# Fitting a nanobody to the helical face of a SPOR domain

A surface that mixes charged side chains with small hydrocarbon ones poses two chemical problems. A binder must cover the nonpolar parts closely, and it must repay any polar group that it strips of water. Here that surface is a helix, with a neighboring loop and strands, in a SPOR domain-containing protein from Chromobacteriaceae.

Target sequence: MYLQLGAFQNQDDADNLKAKLALLGVEAKIQSISVPDKGMVHRVRVGPLNRQDDVDRMRAQLRQDGVNAVVVKAE

Starting nanobody (VHH) sequence: QVQLQESGGGLVQAGGSLRLSCAVSGIIVSLYAMYWYRQAPGKQRELVAIILRDGSTNYADSAKGRFTISRDNTKNTVYLQMDNLKPEDTAVYYCNAVRGSDDYWGQGTQVTVSS

Co-folded model of the target and the binder:
């Protein structure tokens, strides 16, 4: 499981969110994909998280820092 | 063949200074967000400093006011100037280059601060 914290057409916005998360002690990765009719999209994700307890803890931590996360499959 | 090679670590007395270098080949550093991380024995790896592509910089609270990240695009090299060093700064320091899904790491350089 992964947590997705944002998806951006502008790569700088994705890099900036990754940097913000790093300053909060959260190591995120950026996945860049081509989306029909939108072009390149840069998704900022944390994971893999293998346990539901780890997912719940990370979501709670991110929410305290004002960051909403959506649970997604790898892809 | 991307390579990030850190250097400039060593043994230094508390209150002293060191400048770390990250010499990069295989990519152009100005196209990447560049990070310094550190990891002390038995601890989680932690962020130290960031320089973004536009040249803007950010620092962890532990580094603010003491450390300065910079980059020299003509030498394809990133630096971490560390001043007023403390024993708690003792760690292996890693350089990290990020651009979208590209995520490259160096092997690290040891910094040891004695009291």
């Amino acid at each position: 499981m992964y947590l997705q914290l944002g998806a951006f057409q502008n790569q700088d916005d994705a890099d900036n969110l990754k940097a913000k998360l790093a300053l909060l002690g959260v190591e995120a990765k950026i996945q860049s994909i081509s989306v029909p009719d939108k072009g390149m999209v840069h998704r900022v994700r944390v994971g893999p998280l293998n346990r539901q307890d780890d997912v719940d803890r990370m979501r709670a931590q991110l929410r305290q820092d004002g960051v909403n996360a959506v649970v997604v499959k790898a892809e | 063949q991307v390579q990030l090679q850190e250097s400039g670590g060593g043994l230094v007395q508390a209150g002293g200074s060191l400048r770390l270098s990250c010499a990069v080949s295989g990519i152009i550093v100005s196209l990447y967000a560049m990070y310094w991380y550190r990891q002390a024995p038995g601890k989680q790896r932690e962020l130290v400093a960031i320089i973004l592509r536009d040249g803007s910089t950010n620092y962890a609270d532990s580094a603010k006011g003491r450390f300065t990240i910079s980059r020299d695009n003509t030498k394809n090299t990133v630096y971490l100037q560390m001043d007023n060093l403390k024993p708690e700064d003792t760690a292996v320091y890693y350089c990290n280059a990020v651009r979208g899904s590209d995520d490259y790491w160096g092997q690290g350089t040891q910094v040891t601060v004695s009291s």

Numbering runs sequentially along each chain and follows no antibody scheme. All structures and effects come from computation, and none has been measured in an experiment.

In the starting model, the nanobody's Leu47, Ile50 and Asn58 together cover target Ala19, Ala22 and Leu23. Its Arg53 pairs with target Asp12, its Val98 rests against Lys18, and its framework residues Tyr37 and Arg45 meet Glu27. Each candidate is built on the baseline, the best design up to that point, and is compared with it.

## CDR3 and CDR2 along the helix and strands

The first candidate changes serine 101 to valine in CDR3, where the serine only grazes target Ile30 and Ser32. Predicted affinity is higher, and the mutation enters the baseline. The valine touches the same two residues just as lightly, while binder Tyr35 gains a contact with target Ala22. The benefit may come from a small shift in how the nanobody sits, since the local contacts do not explain it.

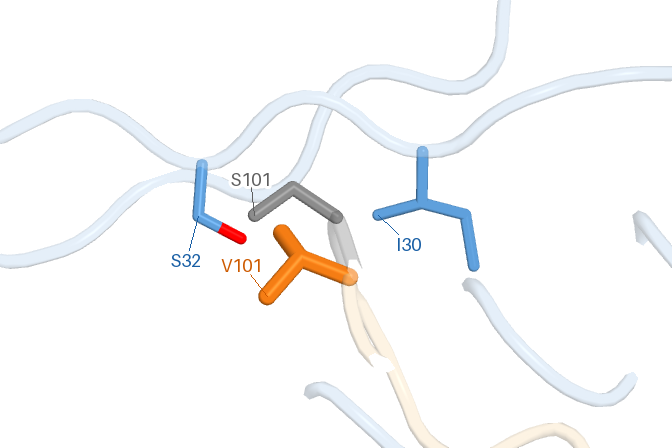
Serine 101 to valine beside target Ile30 and Ser32, with the old side chain in gray, the new one in orange and target residues in blue. Each close-up shows one of several predicted models, with close polar atoms joined by dashes; a bond that most other predictions lack is treated as absent in the text.

The next candidate combines asparagine 58 to serine with arginine 99 to alanine. Asn58 in CDR2 lies against target Leu23, and Arg99 in CDR3 brushes Gln11 and Asp15. This design is expected to be a much weaker binder and is set aside. No reliable binding arrangement emerges, and the loss cannot be assigned to either shortened side chain.

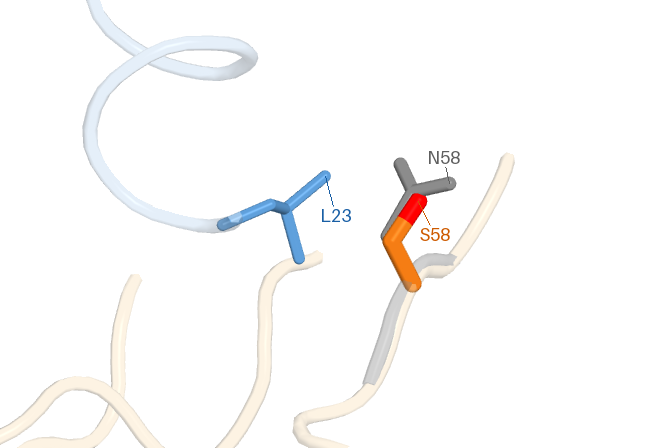
Asparagine 58 to serine near target Leu23, overlaid on the baseline pose.

Mutating aspartate 103 to tyrosine replaces a CDR3 residue that forms a salt bridge with target Lys18. Predicted affinity is far lower, and the nanobody can no longer be placed with confidence. A neutral ring cannot balance the lysine's charge, which suggests that this ion pair helps anchor the loop.

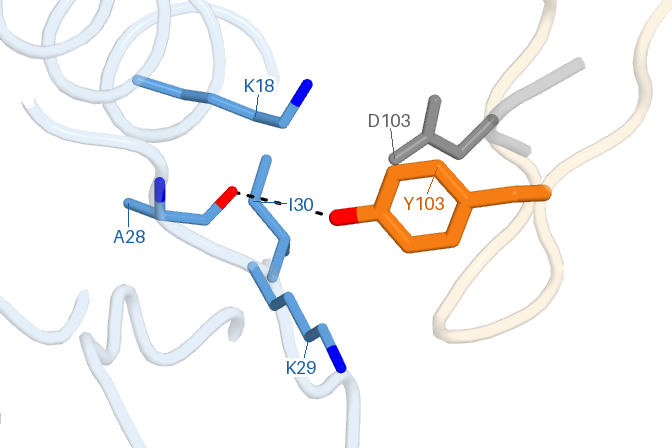
Aspartate 103 to tyrosine, with target Lys18, Ala28, Lys29 and Ile30.

Another candidate changes arginine 99 to lysine, keeping a positive charge at the edge of target Gln11 and Asp15. It is expected to be a far weaker binder, and its docking is uncertain. The arginine's slight contacts do not account for this. Its flat guanidinium group, with several hydrogen-bond donors, may support the loop's shape in a way that a lysine amine cannot.

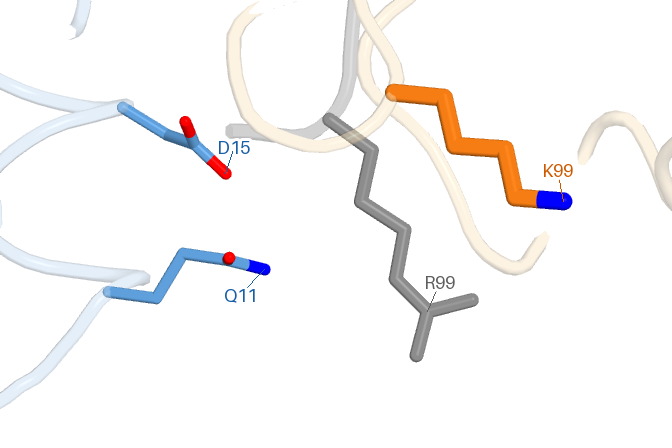
Arginine 99 to lysine near target Gln11 and Asp15, overlaid on the baseline pose.

Alanine 33 to serine is then paired with glycine 100 to valine. Ala33 in CDR1 has no consistent target contact, while Gly100 in CDR3 hydrogen-bonds to target Asp15 through its backbone. The pair is expected to make a stronger binder, and both mutations are carried forward.

Val100 keeps the backbone bond and nestles against target Gln11, Ile30 and His42. Ser33 lightly touches Asp15, and binder Tyr37 loses its contact with Glu27. The valine plausibly fills a space between helix and strands that glycine leaves empty, although its contribution is not separated from the serine's.

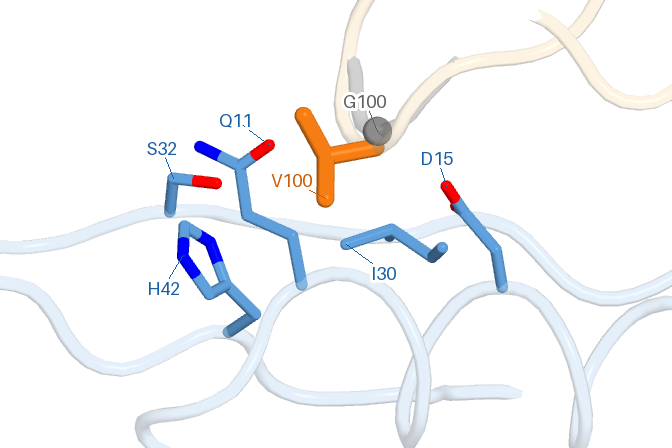
Glycine 100 to valine among target Gln11, Asp15, Ile30, Ser32 and His42.

In CDR2, asparagine 58 to phenylalanine puts an aromatic ring where an amide meets target Leu23. Predicted affinity is essentially unchanged, so the baseline keeps asparagine. The ring also lies against Leu23 and finds no new partner, suggesting that extra nonpolar surface has little to cover here.

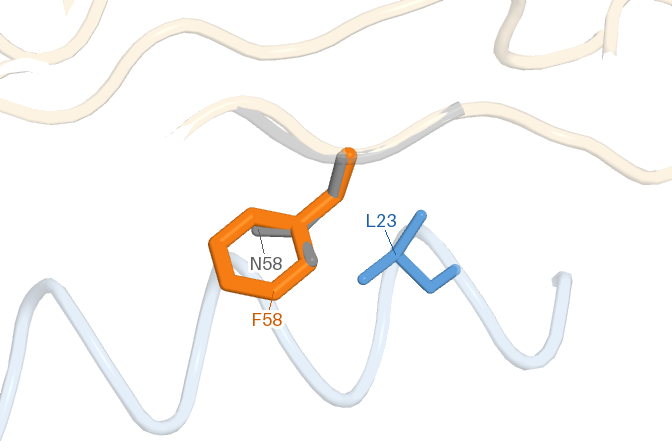
Asparagine 58 to phenylalanine beside target Leu23.

## CDR3 and CDR1 around Asp15, Lys18 and Ala19

Valine 100 to arginine introduces a long, charged side chain where the valine contacts target Gln11, Ile30 and His42 and bonds to Asp15 through its backbone. The result is a far lower predicted affinity, with no dependable model of the complex. Although Asp15 offers an opposite charge, arginine is probably too long and too polar for the space.

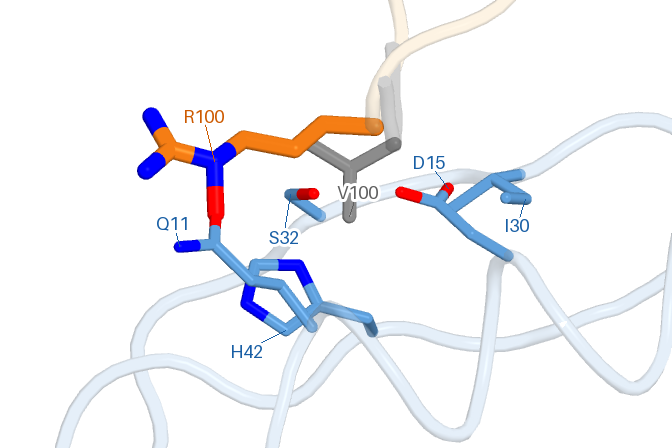
Valine 100 to arginine, with target Gln11, Asp15, Ile30, Ser32 and His42.

The following candidate joins valine 98 to tryptophan with aspartate 103 to tyrosine. Val98 leans on target Lys18, and in this baseline Asp103 forms salt bridges with both Lys18 and Lys29. A much weaker binder is expected, and the binding arrangement is unresolved. Tyrosine at 103 is already damaging alone on an earlier baseline, so this result says little about the tryptophan.

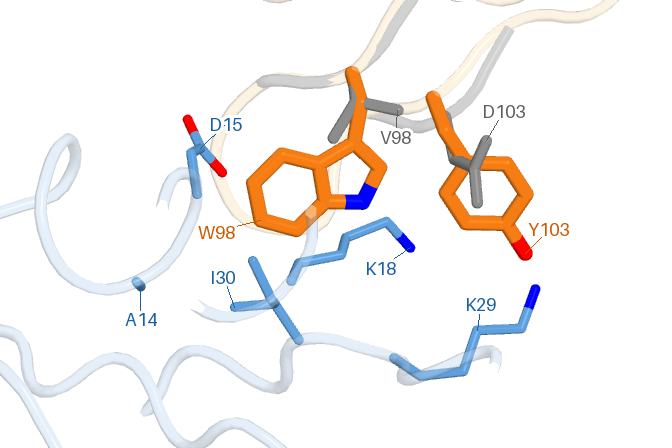
Valine 98 to tryptophan and aspartate 103 to tyrosine, overlaid on the baseline pose with target Ala14, Asp15, Lys18, Lys29 and Ile30.

Valine 100 to tyrosine offers a ring to the site bounded by target Gln11, Ile30 and His42. Predicted affinity is much lower. The tyrosine keeps the backbone bond to Asp15, lies against Gln11 and adds a hydrogen bond to it, but gives up Ile30 and His42. The ring apparently cannot settle where valine does, and the new bond does not compensate.

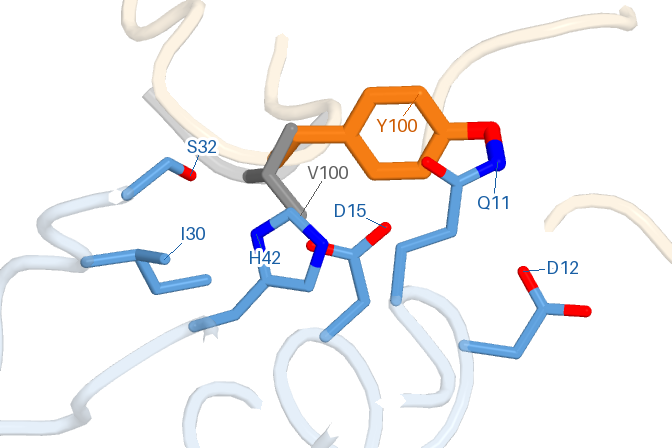
Valine 100 to tyrosine, with target Gln11, Asp12, Asp15, Ile30, Ser32 and His42.

In CDR1, tyrosine 35 to phenylalanine removes a single hydroxyl. The tyrosine rests on target Ala19 and hydrogen-bonds to its backbone. This candidate is expected to be a far weaker binder, and no convincing placement is found for it. Because the ring is retained, the likely cause is the missing hydrogen bond, which may fix the nanobody's position along the helix.

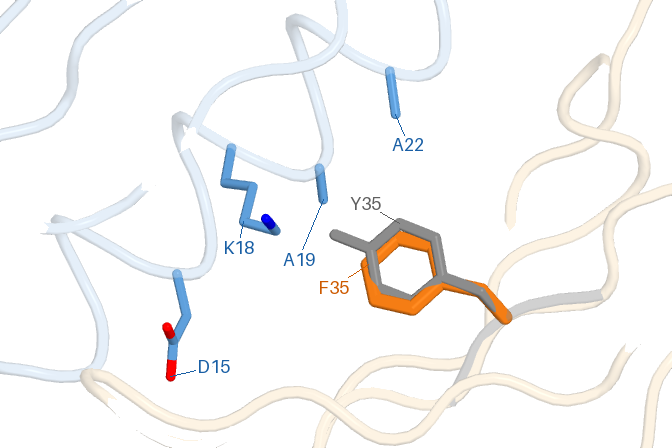
Tyrosine 35 to phenylalanine, overlaid on the baseline pose with target Asp15, Lys18, Ala19 and Ala22.

## The strand edge and the Leu23 patch

Valine 101 to serine restores the starting residue at a position where the valine now contacts target Gln31. Predicted affinity is higher, and this candidate becomes the baseline, retaining Ser33 and Val100. The serine only skims Ile30 and Ser32, and binder Val100 loses its contact with Ile30, so added contact does not explain the gain.

Valine is thus favored at 101 in the starting design, and serine once Ser33 and Val100 are present. One possibility is that two adjacent branched residues constrain the loop unfavorably.

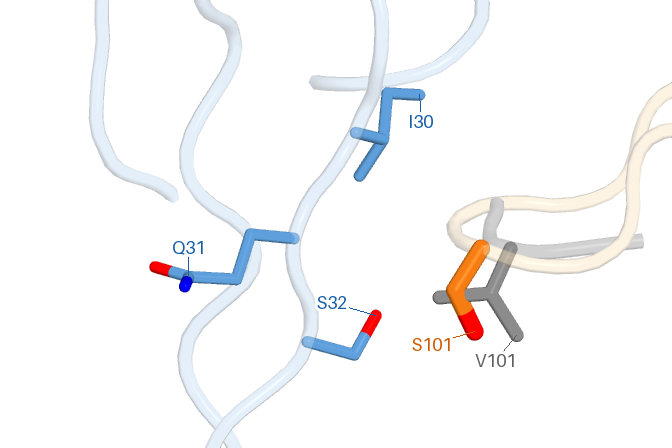
Valine 101 to serine beside target Ile30, Gln31 and Ser32.

Asparagine 58 to phenylalanine is tested on this new baseline, where the asparagine still meets target Leu23. Predicted affinity again stays about level, and the mutation is not adopted. Phenylalanine keeps the same single partner, so this position appears to accept either an amide or a ring.

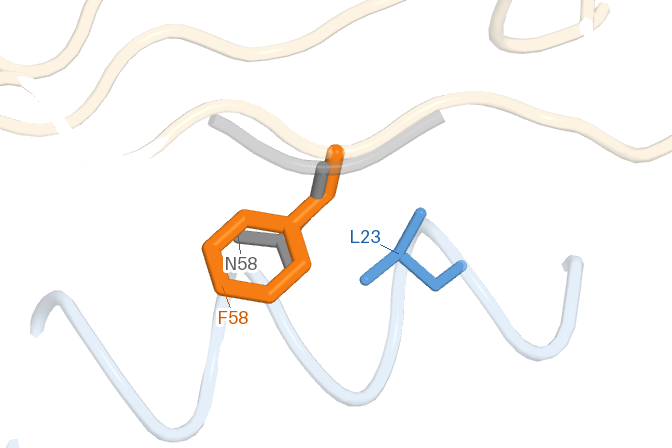
Asparagine 58 to phenylalanine on the Ser101 baseline, next to target Leu23.

Valine 100 to aspartate places a carboxylate of similar size where the valine touches target Gln11 and His42 and bonds to Asp15 through its backbone. The design is expected to be a much weaker binder. Aspartate keeps the Gln11 contact and the backbone bond, and exchanges the snug fit against His42 for hydrogen bonds to Ser32 and His42. These probably fail to repay the cost of partly burying a negative charge near Asp15.

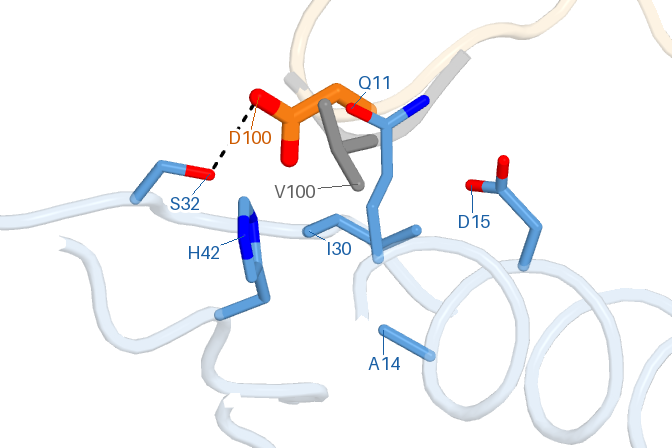
Valine 100 to aspartate among target Gln11, Ala14, Asp15, Ile30, Ser32 and His42.

Isoleucine 50 to leucine moves the branch point of a CDR2 side chain that covers target Ala19 and Leu23. Predicted affinity is about the same, and isoleucine stays. Leucine covers the same two residues, consistent with a patch that accepts either shape of hydrocarbon.

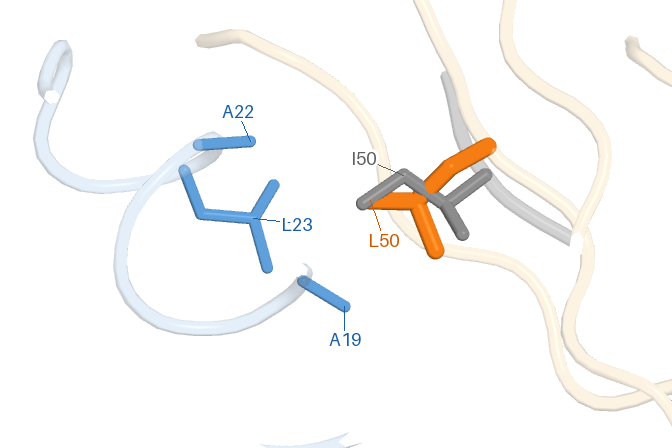
Isoleucine 50 to leucine, with target Ala19, Ala22 and Leu23.

## Positions in and behind the contact surface

Methionine 34 to phenylalanine alters a CDR1 residue with no persistent target contact. The candidate is expected to be a comparable binder and does not replace the baseline. Phenylalanine also stays clear of the target, probably because this position faces the nanobody's core. Binder Arg53 loses a salt bridge to target Asp15 without evident cost.

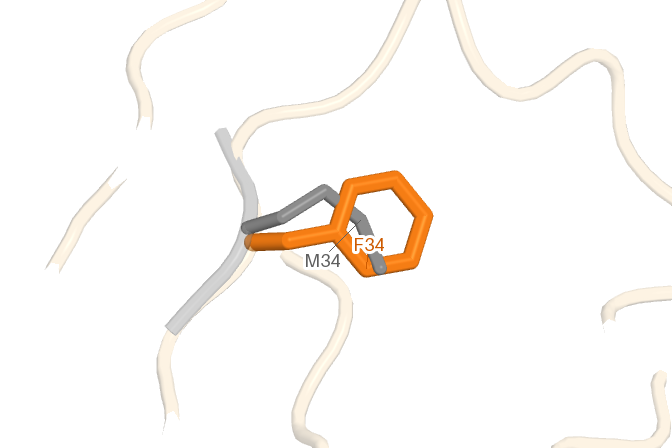
Methionine 34 to phenylalanine, with no target residue close enough to be drawn.

A further candidate combines methionine 34 to phenylalanine, away from the target, with isoleucine 50 to leucine, over target Ala19 and Leu23. Predicted affinity hardly moves, and the baseline stands. Leu50 keeps both contacts and Phe34 makes none, so two individually neutral mutations remain neutral together.

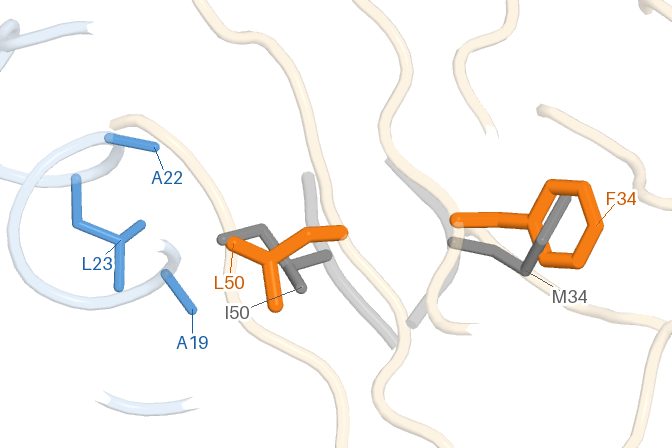
Isoleucine 50 to leucine and methionine 34 to phenylalanine, with target Ala19, Ala22 and Leu23.

Arginine 99 to tyrosine swaps a charged group for a neutral ring at the margin of target Gln11 and Asp15. Predicted affinity is far lower, and the model gives no trustworthy orientation. Since lysine and tyrosine both fare poorly here, neither positive charge nor a flat group seems sufficient alone. The contacts leave the preference for arginine unexplained.

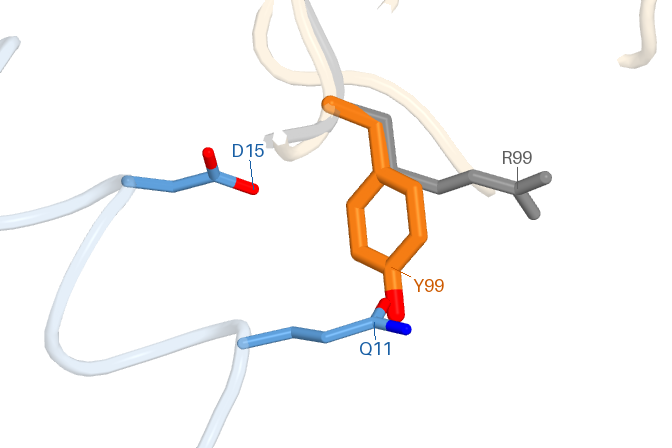
Arginine 99 to tyrosine near target Gln11 and Asp15, overlaid on the baseline pose.

Tyrosine 59 to isoleucine is combined with serine 101 to leucine. Tyr59 in CDR2 just reaches target Leu23, and Ser101 makes glancing contact with Ile30 and Ser32. The pair is expected to give a far weaker binder, with no well-defined complex. Leucine may crowd the strand edge, or the loss of tyrosine may unsettle CDR2, but neither mutation is tested alone.

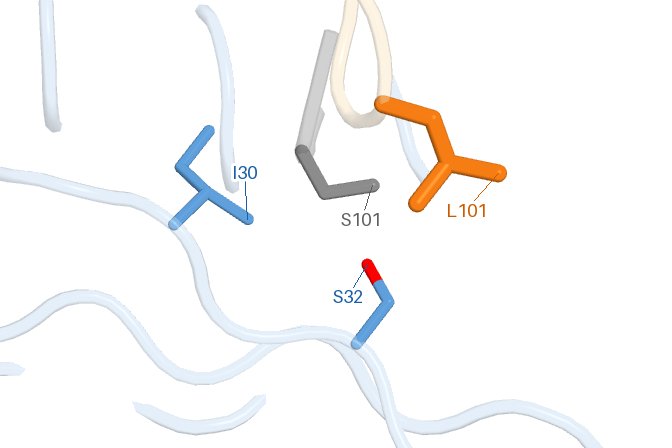
Serine 101 to leucine beside target Ile30 and Ser32.

Aspartate 103 to tryptophan puts an indole in place of the carboxylate that pairs with target Lys18. Predicted affinity is much lower, and the nanobody's position becomes uncertain. Aromatic rings can interact favorably with lysine, but neither tryptophan nor tyrosine substitutes for the salt bridge here. Lost charge and added bulk may both contribute.

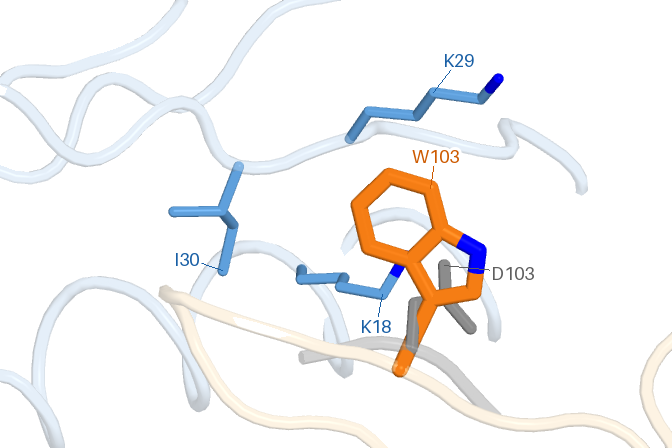
Aspartate 103 to tryptophan, overlaid on the baseline pose with target Lys18, Lys29 and Ile30.

## What the target wants from a binder

The best design is the baseline established by returning position 101 to serine. It differs from the start only by alanine 33 to serine and glycine 100 to valine. Its predicted affinity is far higher than that of the starting nanobody, although the modelled interface carries only moderate confidence.

Final sequence: QVQLQESGGGLVQAGGSLRLSCAVSGIIVSLYSMYWYRQAPGKQRELVAIILRDGSTNYADSAKGRFTISRDNTKNTVYLQMDNLKPEDTAVYYCNAVRVSDDYWGQGTQVTVSS

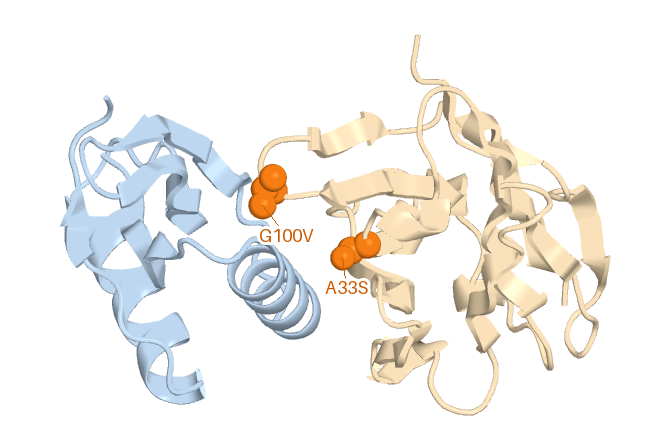
The final complex, with the target in pale blue, the binder in pale orange and the side chains that differ from the start as orange spheres.

The predictions favor a compact nonpolar side chain at binder position 100, where valine fits against target Gln11 and His42 while its backbone bonds to Asp15. Ser33 accompanies it, with an unknown share of the benefit, and serine is preferred to valine at 101 in this setting. The predictions also favor three specific polar residues: Tyr35 for its hydrogen bond to the Ala19 backbone, Asp103 for its salt bridge with Lys18, and Arg99, despite its slight contact.

The target's Ala19, Ala22 and Leu23 patch is covered by binder Leu47, Ile50 and Asn58, and leucine at 50 or phenylalanine at 58 serves about equally well. Binder Val98 rests on Lys18, Arg53 pairs with Asp12 and Asp15, and Tyr37 and Arg45 meet Glu27, although none of these four is varied alone.

The changes to avoid, according to the predictions, are charge or bulk at 100, aromatic rings at 103, replacement of Arg99 and removal of the Tyr35 hydroxyl. At position 100 in particular, extra hydrogen bonds are not expected to make up for losing a close nonpolar fit.